Antibody mutations against dihydroneopterin aldolase

The surface this antibody Fv covers on Colibacter massiliensis dihydroneopterin aldolase is mostly helical, with adjoining loops and strands, and mixes hydrophobic and charged side chains. All structures and binding effects here are computed estimates that only experiments could confirm.

Target sequence: MDEILITGLTFQGYHGCLPEERKAPQPFIIDLALRLDLSAAAATDDLTNTVDYDKVCLITAAVVEGIPRNLIETVASSVCDALLREFAPLASVAVTLHKPQAPVRRNFSDIAVHMERVRHE

Starting antibody: VH: EVQLLESGGGLEQPGGSLRLSCVVSGFTISDYIMNWVRQAPGKGLEWVAIIMRSSGLSYHADSVKGRFTISRDDSKNTLFLQMNNLRAEDTAVYYCTTQDFGWEGWAFEFWGQGTLVTVSS VL: DIVMTQSPLSLPVSPGEPASISCRSTQSLDDGGDIFLDWYLQKPGQSPQLLIYLASNRYSGVPDRFSGSGSGTYFTLKISRVEAEDFGVYYCVQSLYLPATFGQGTKLEIK

Here is the predicted structure of the unmutated complex.
């Protein structure tokens, strides 16, 4: 199955369990893999057979810039659910959500969650 | 006290251009999701465009996509709608309005007085 | 886009009488325990004003004669006793799906 990849979407948000995380924003970086059949879109050069990339980014922004969550797993899941809700042609959505400034005592370059949701009938 | 003051409407010919402004006071424009909503004479309300608060991502109704552009100038606390290639069906009162997406209700809380755009030969 | 359908489109009523307006959506507006349906009143010559948010919550300053109810795809706005300032056009609006979409409006008018 074909994929649309959108990488490096950067937003400011308040997600986390610490009080300081709720008072000051930090960056969250989103990578998306949208699975759908692109053969009809490629054959017809017709936008109705694919998804609107601008709308995908807007919906993702609405979730990540929205209600603060304790867990980035919850944010990633919410992005998947919102995209599946908004775009009927999607068979699945995979999200990688990066929290590079996570308040962890150890040295690291990044902490991320990867989550996939498959459409169910 | 919250105020939204639209300006820049007027009479224009098909194919012409206008730029609408909405000057905001009583809050910082970048703390809200800003929208343009229009109302043709004797008709209902129609959403036109949205701009997100931190990312600045924007999205336009299909009826205006490619012709209208929402933007803002945070230093002037002002929202804009650049309207190009005007058509008769763009004749409407244009309102700027706010959402606080992801918090208590996603309703359009504050509305300006509207500015009339008339497109006729 | 989500289609919002209001009924009736015109509602003549005498002051002091109750009024009821319905709104139907093509998709459920329930999400995470909230119901993303709002009601607005547009008085003659004025911009819209928010009355009810999240289906049933009165906005600040809205009299308690206004009440909203419903969930899923069917919603109702009720006015227990219509007053002179209540006449105008009422809109339901969904705010769950992008873009937000408006019902056609219900004109509440003097009988």
């Amino acid at each position: 199955m074909d994929e649309i990849l959108i990488t490096g979407l950067t937003f400011q948000g308040y997600h986390g369990c610490l009080p300081e995380e709720r008072k000051a924003p930090q960056p969250f970086i989103i990578d998306l893999a949208l699975r759908l059949d692109l053969s009809a879109a490629a054959a017809t050069d017709d936008l109705t057979n694919t998804v609107d990339y601008d709308k995908v980014c807007l919906i993702t922004a609405a979730v990540v810039e929205g209600i603060p969550r304790n867990l980035i797993e919850t944010v990633a899941s919410s992005v998947c659910d919102a995209l599946l809700r908004e775009f009927a042609p999607l068979a699945s959505v995979a999200v990688t959500l990066h929290k590079p400034q996570a308040p962890v005592r150890r040295n690291f370059s990044d902490i991320a969650v990867h989550m996939e949701r498959v459409r169910h009938e | 006290e919250v105020q939204l003051l639209e300006s820049g409407g007027g009479l224009e010919q098909p194919g012409g251009s206008l730029r609408l402004s909405c000057v905001v006071s009583g809050f910082t424009i970048s703390d809200y999701i800003m929208n343009w909503v229009r109302q043709a004479p004797g008709k209902g309300l129609e959403w036109v465009a949205i701009i997100m608060r931190s990312s600045g991502l924007s999205y336009h109704a299909d009826s205006v996509k490619g012709r209208f552009t929402i933007s803002r100038d945070d230093s002037k606390n002002t929202l804009f709608l650049q309207m190009n290639n005007l058509r008769a069906e763009d004749t409407a009162v244009y309102y700027c309005t706010t959402q606080d997406f992801g918090w208590e209700g996603w309703a359009f809380e504050f509305w300006g007085q509207g500015t009339l755009v008339t497109v006729s030969s | 886009d989500i289609v919002m359908t209001q009924s009736p489109l015109s509602l003549p009523v005498s002051p002091g009488e109750p009024a009821s307006i319905s709104c139907r959506s093509t998709q459920s507006l329930d999400d995470g325990g909230d119901i993303f349906l709002d009601w607005y009143l547009q008085k003659p010559g004025q911009s819209p004003q928010l009355l009810i948010y999240l289906a049933s919550n009165r906005y600040s300053g809205v009299p308690d004669r206004f009440s909203g109810s419903g969930s899923g795809t069917y919603f109702t706005l009720k006015i227990s006793r219509v007053e002179a300032e209540d006449f105008g056009v009422y809109y339901c609006v969904q705010s769950l799906y992008l873009p937000a979409t408006f019902g056609q409006g219900t004109k509440l008018e003097i009988k």

Numbering runs sequentially along each chain. Antibody residues are marked heavy or light, and all others belong to the target. Each candidate is made from the template, the best design so far, and compared with it.

Heavy Leu57→Phe changes a CDR-H2 residue resting on Cys57, and heavy Gly102→Ala changes a CDR-H3 residue grazing Ile67. Does this candidate hold the target as well as before?

Prediction: Yes, just as well, and the template stays. The ring adds Leu9 and Phe11, and alanine grazes Pro68, without net benefit.

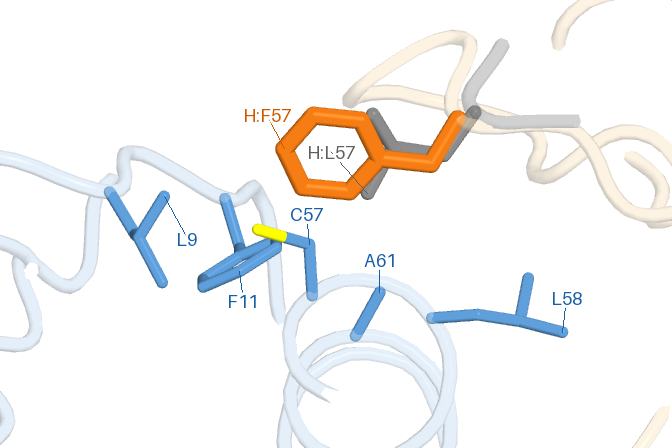
Heavy Leu57→Phe near Leu9, Phe11 and Cys57, with the old side chain gray, the new orange and target residues blue. Dashes in these pictures mark polar contacts in a single prediction; the text counts only contacts that most of the models share.

Heavy Tyr59→Pro comes with light Leu96→Val. The CDR-H2 tyrosine hydrogen-bonds to Asp52 and lies against Asp54, Lys55 and Leu58, while the CDR-L3 leucine meets Arg85. What's the binding verdict?

Prediction: Unfavorable, with far weaker binding, so both are dropped. No reliable pose emerges. Proline may remove packing and distort the backbone, but the two mutations' effects cannot be separated.

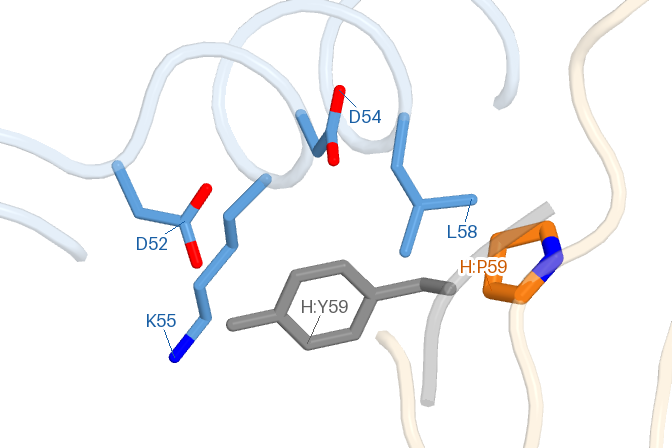
Heavy Tyr59→Pro near Asp52, Asp54, Lys55 and Leu58.

Heavy Ser58→Phe replaces a residue skimming Leu58, and light Tyr97→His replaces a CDR-L3 ring against Arg85 and Glu86. Do they give better affinity than the template has?

Prediction: No, about equal affinity, and neither is kept. Phenylalanine still only skims Leu58, histidine retains just Arg85, and heavy Phe101 picks up Tyr14.

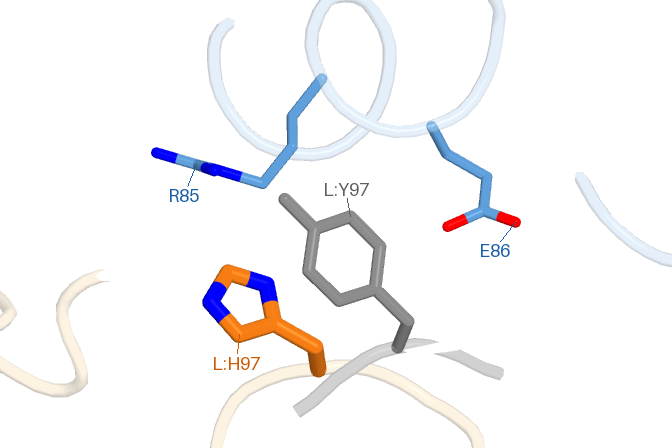
Light Tyr97→His beside Arg85 and Glu86.

Heavy Phe101→Gly removes a CDR-H3 ring in faint contact with Ala62 and Gly66. How does affinity change?

Prediction: It probably stays unchanged, as does the template. Glycine forms a backbone-to-backbone hydrogen bond with Ile67, and the ring apparently contributes little.

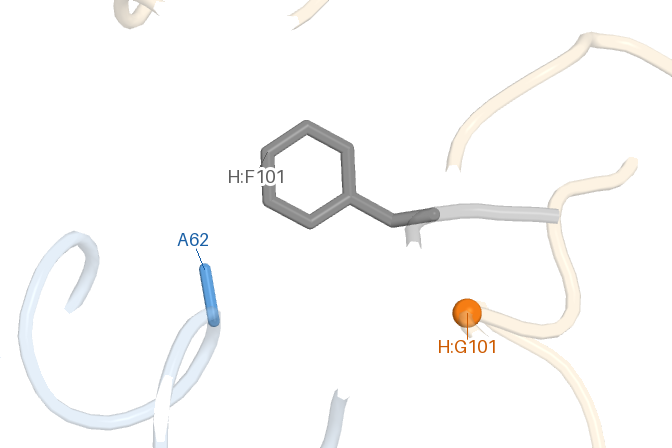
Heavy Phe101→Gly near Ala62.

Light Gly32→Tyr puts a ring at a CDR-L1 position with no steady target contact. Should this be considered a downgrade?

Prediction: No, an upgrade, and it becomes the template. Tyrosine lies against Ser77 and Ser78 and hydrogen-bonds to Ser77 and Asp81. The small serines probably leave room for a ring to cover helix surface that glycine cannot reach.

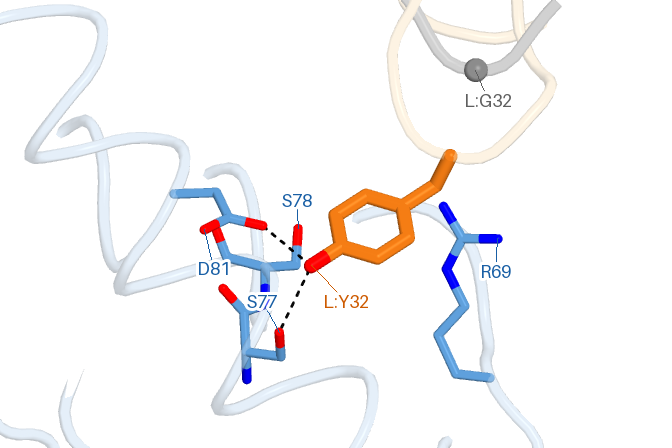
Light Gly32→Tyr beside Ser77, Ser78 and Asp81.

Heavy Ser54→Lys replaces a CDR-H2 residue that touches Gln12 and hydrogen-bonds to its backbone and to Glu65. Does the candidate lose affinity?

Prediction: No, affinity is preserved, though the mutation is not kept. Lysine finds no steady partner, and neighboring contacts with Phe11, Ala62 and Glu65 are lost. A new contact between light Asp34 and Ile67 may partly compensate.

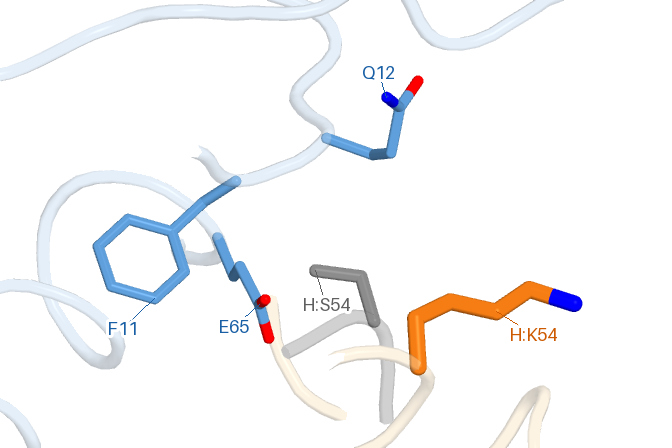
Heavy Ser54→Lys near Phe11, Gln12 and Glu65.

Heavy Ser55→Gly trims a residue that touches Phe11 and hydrogen-bonds to Glu65 through both backbone and side chain. Does the antibody still hold on as well?

Prediction: Yes, just as well, and the template stands. Glycine has no lasting contact, but gains elsewhere with Leu58, Ile67 and Ser78 may offset the loss.

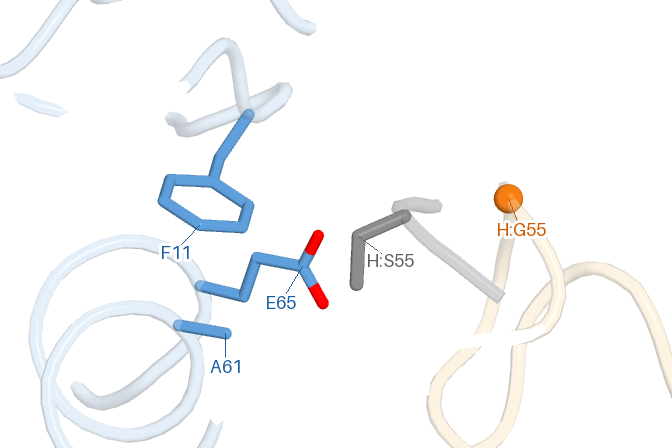
Heavy Ser55→Gly near Phe11, Ala61 and Glu65.

Light Leu98→Arg adds charge where leucine rests on Leu58 and Ile59, its backbone hydrogen-bonded to Lys55 and Glu86. What's the verdict on binding?

Prediction: Indifferent, with no real change, so leucine stays. Arginine makes the same contacts, its long hydrocarbon stem probably standing in for leucine.

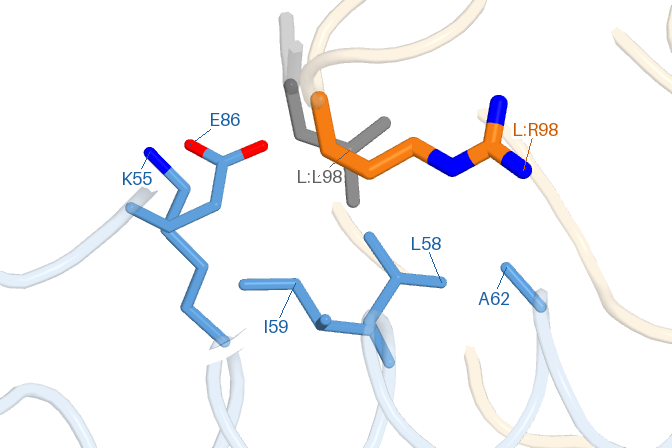
Light Leu98→Arg among Lys55, Leu58, Ile59 and Glu86.

Heavy Tyr59→Val shrinks the residue spanning Asp52, Asp54, Lys55 and Leu58. Does this give better affinity than the template has?

Prediction: No, poorer affinity, and it is discarded. Valine reaches only Leu58, suggesting that tyrosine's broad packing, its hydrogen bond to Asp52, or both matter.

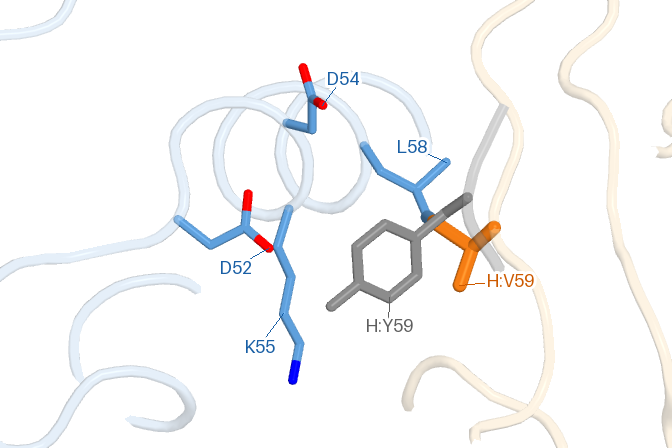
Heavy Tyr59→Val near Asp52, Asp54, Lys55 and Leu58.

Heavy Ile33→Thr makes a CDR-H1 residue with no steady target contact smaller and more polar. How does this change affinity?

Prediction: It probably raises it, and the mutation is carried forward. Threonine has no steady contact either. Heavy Leu57 gains Leu58, and light Asp31 hydrogen-bonds to Ser78 but nears the like-charged Asp81, while heavy Lys65 loses its salt bridge to Asp52. These mixed shifts do not clearly explain the gain.

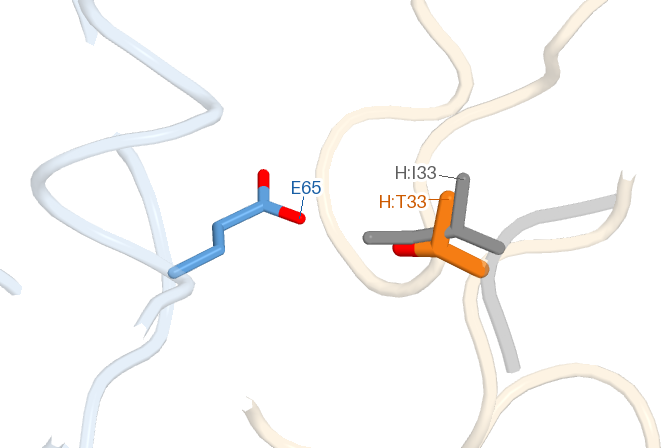
Heavy Ile33→Thr with Glu65.

Light Tyr32→Phe removes the hydroxyl from a residue that covers Thr74, Ser77, Ser78 and Asp81 and hydrogen-bonds to Ser77 and Asp81. Is this a downgrade?

Prediction: No, essentially a lateral move, and tyrosine stays. Phenylalanine loses both bonds but still covers Thr74, Ser77 and Ser78, and the heavy Lys65 salt bridge returns. Ring packing therefore seems to be this position's main contribution.

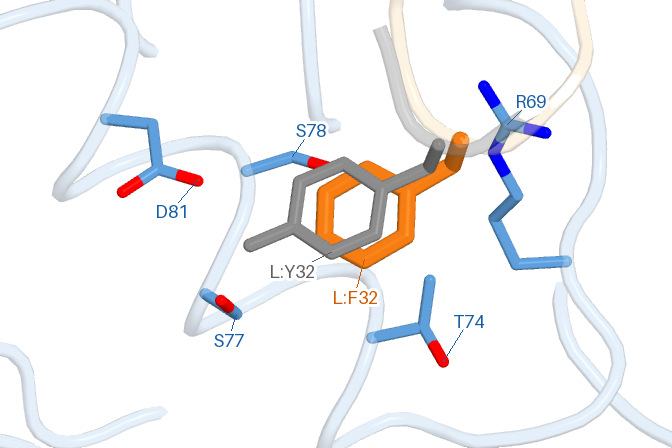
Light Tyr32→Phe beside Thr74, Ser77, Ser78 and Asp81.

Heavy Ser54→Thr adds a methyl group to a residue hydrogen-bonded to Glu65 and the Gln12 backbone. Is affinity lost?

Prediction: No, it is preserved, and the template is unchanged. Threonine touches Gln12 and bonds to Glu65. As with lysine, the bond to Gln12 appears dispensable.

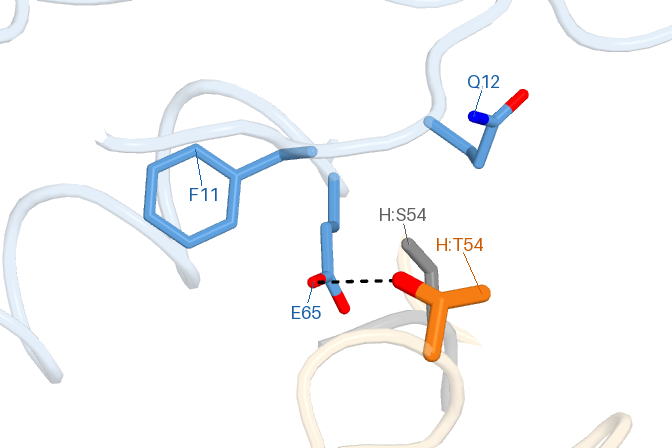
Heavy Ser54→Thr near Phe11, Gln12 and Glu65.

Heavy Trp106→Glu swaps a CDR-H3 ring lying on Ala62 and Gly66 for an acid. Does the candidate hold on as well as before?

Prediction: Yes, just as well, but it is not adopted. Glutamate only brushes Ala62, Gly66 and Ile67, so the ring's packing probably adds little.

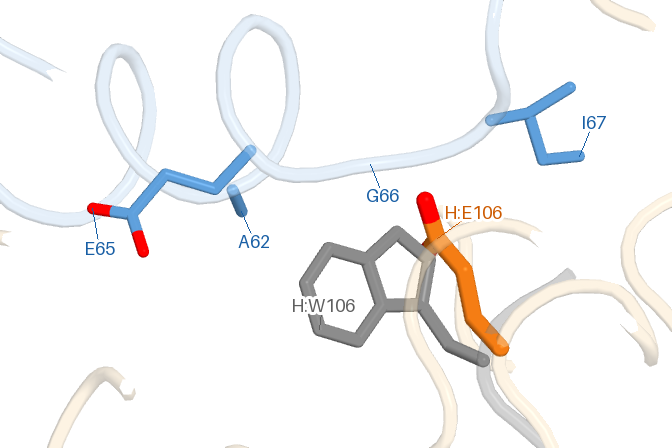
Heavy Trp106→Glu near Ala62, Gly66 and Ile67.

Light Leu98→Phe enlarges the residue that meets Leu58 and Ile59 and bonds through its backbone to Lys55 and Glu86. What's the binding verdict?

Prediction: Favorable, with stronger binding, making this the template. Phenylalanine retains Leu58 and the Glu86 bond, and heavy Tyr59 regains contact with Asp54. Since the ring has fewer partners than leucine, contacts alone do not explain the gain, though it may fit hydrophobic Leu58 more snugly.

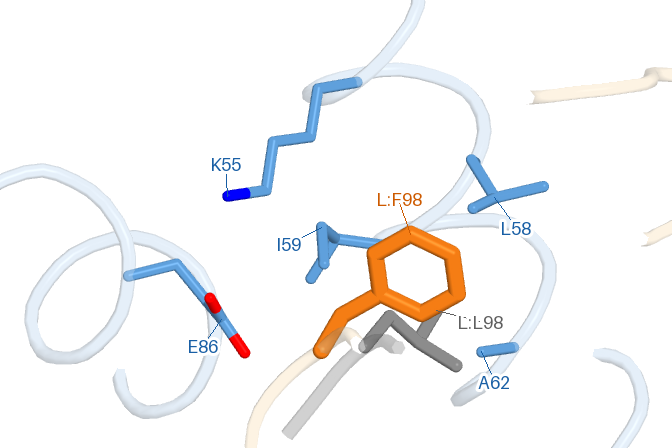
Light Leu98→Phe among Lys55, Leu58, Ile59 and Glu86.

Heavy Ser55→Tyr replaces a partner of Phe11 and Glu65, and light Tyr97→Leu replaces a partner of Arg85. Does the pair improve on the template's affinity?

Prediction: No, affinity is about equal, and neither is kept. The new tyrosine gives up Glu65, lies on Thr10 and Phe11, and bonds to the Thr10 backbone, while leucine meets Arg85 and Glu86. Light Asp31 gains a salt bridge to Arg69 as some packing on Leu58 and Gln12 disappears, so gains and losses may cancel.

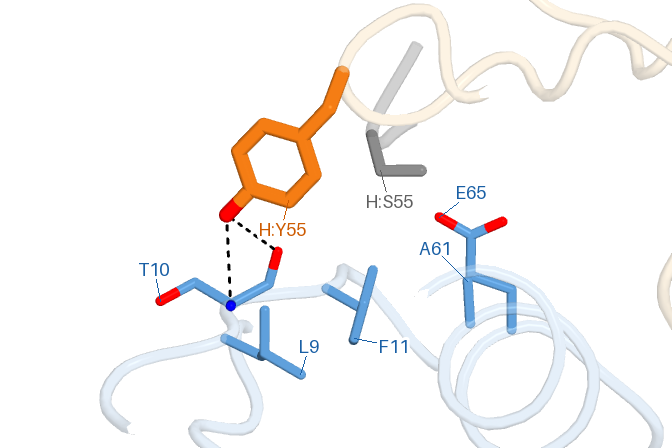
Heavy Ser55→Tyr near Thr10, Phe11 and Glu65.

Heavy Asp100→Gly and heavy Glu104→Asp alter two CDR-H3 acids, neither in steady contact with the target. How do they change affinity?

Prediction: They probably raise it, and both enter the template. Neither new residue makes steady contact, but light Asp31 forms a salt bridge to Arg69, and the backbones of light Asp31 and light Tyr32 hydrogen-bond to that arginine. Light Tyr32 loses its bond to Ser77. The benefit may be indirect, through loop shape or reduced negative charge, and cannot be assigned to either mutation.

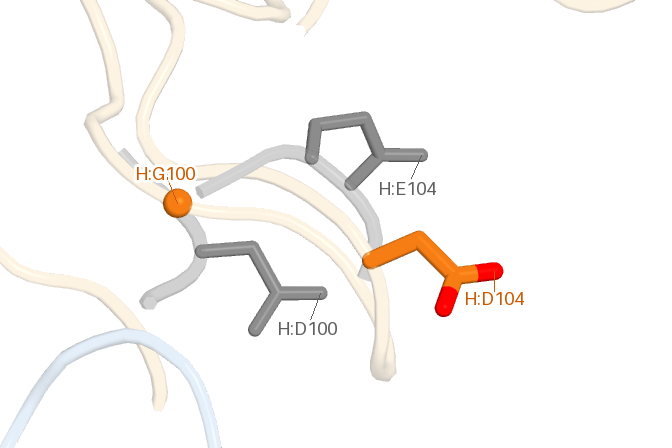
Heavy Asp100→Gly and heavy Glu104→Asp, with the old antibody laid onto the new pose and no target residue close enough to draw.

Light Tyr97→Phe takes the hydroxyl off a ring resting against Arg85. Should this count as a downgrade?

Prediction: No, essentially a lateral move, so the template stands. Phenylalanine keeps the Arg85 contact, which apparently needs no hydroxyl.

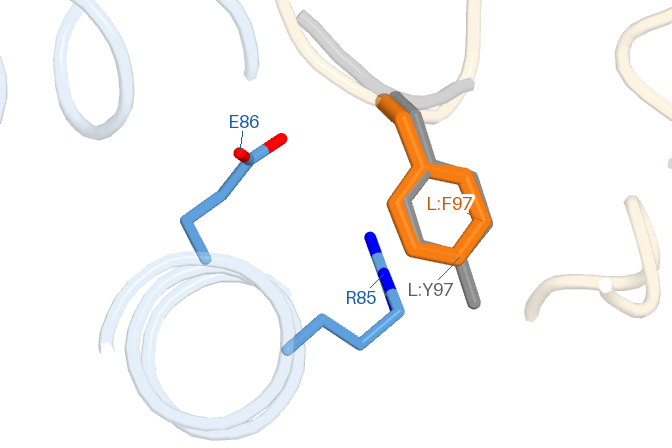
Light Tyr97→Phe beside Arg85 and Glu86.

The best design carries heavy Ile33→Thr, heavy Asp100→Gly, heavy Glu104→Asp, light Gly32→Tyr and light Leu98→Phe, and is predicted to bind far better than the starting antibody.

Final antibody: VH: EVQLLESGGGLEQPGGSLRLSCVVSGFTISDYTMNWVRQAPGKGLEWVAIIMRSSGLSYHADSVKGRFTISRDDSKNTLFLQMNNLRAEDTAVYYCTTQGFGWDGWAFEFWGQGTLVTVSS VL: DIVMTQSPLSLPVSPGEPASISCRSTQSLDDYGDIFLDWYLQKPGQSPQLLIYLASNRYSGVPDRFSGSGSGTYFTLKISRVEAEDFGVYYCVQSLYFPATFGQGTKLEIK

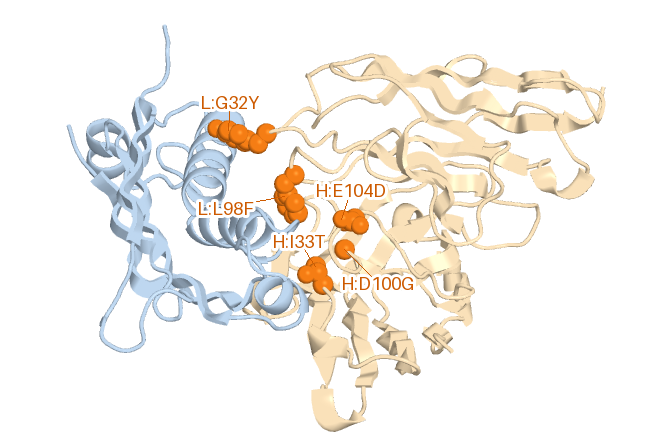
The final complex, with the target pale blue, the antibody pale orange and side chains that differ from the start as orange spheres.

The predictions favor aromatic rings against this target's helices: tyrosine at heavy 59 reaching from Leu58 to Asp52, phenylalanine at light 98 on Leu58, and tyrosine or phenylalanine at light 32 over Ser77 and Ser78. Around them, the modelled interface has hydrophobic heavy Ile50, heavy Met52 and heavy Leu57 on Leu58, CDR-H2 hydrogen bonds to Glu65, and the acids light Asp31 and light Asp34 paired with Arg69. Away from direct contact, the predictions favor threonine at heavy 33 and the pairing of heavy Gly100 with heavy Asp104.

Heavy 54, heavy 55 and light 97 accept varied side chains without predicted gain, and extra contacts alone do not ensure improvement. The change to avoid is replacing the tyrosine at heavy 59 with a small side chain.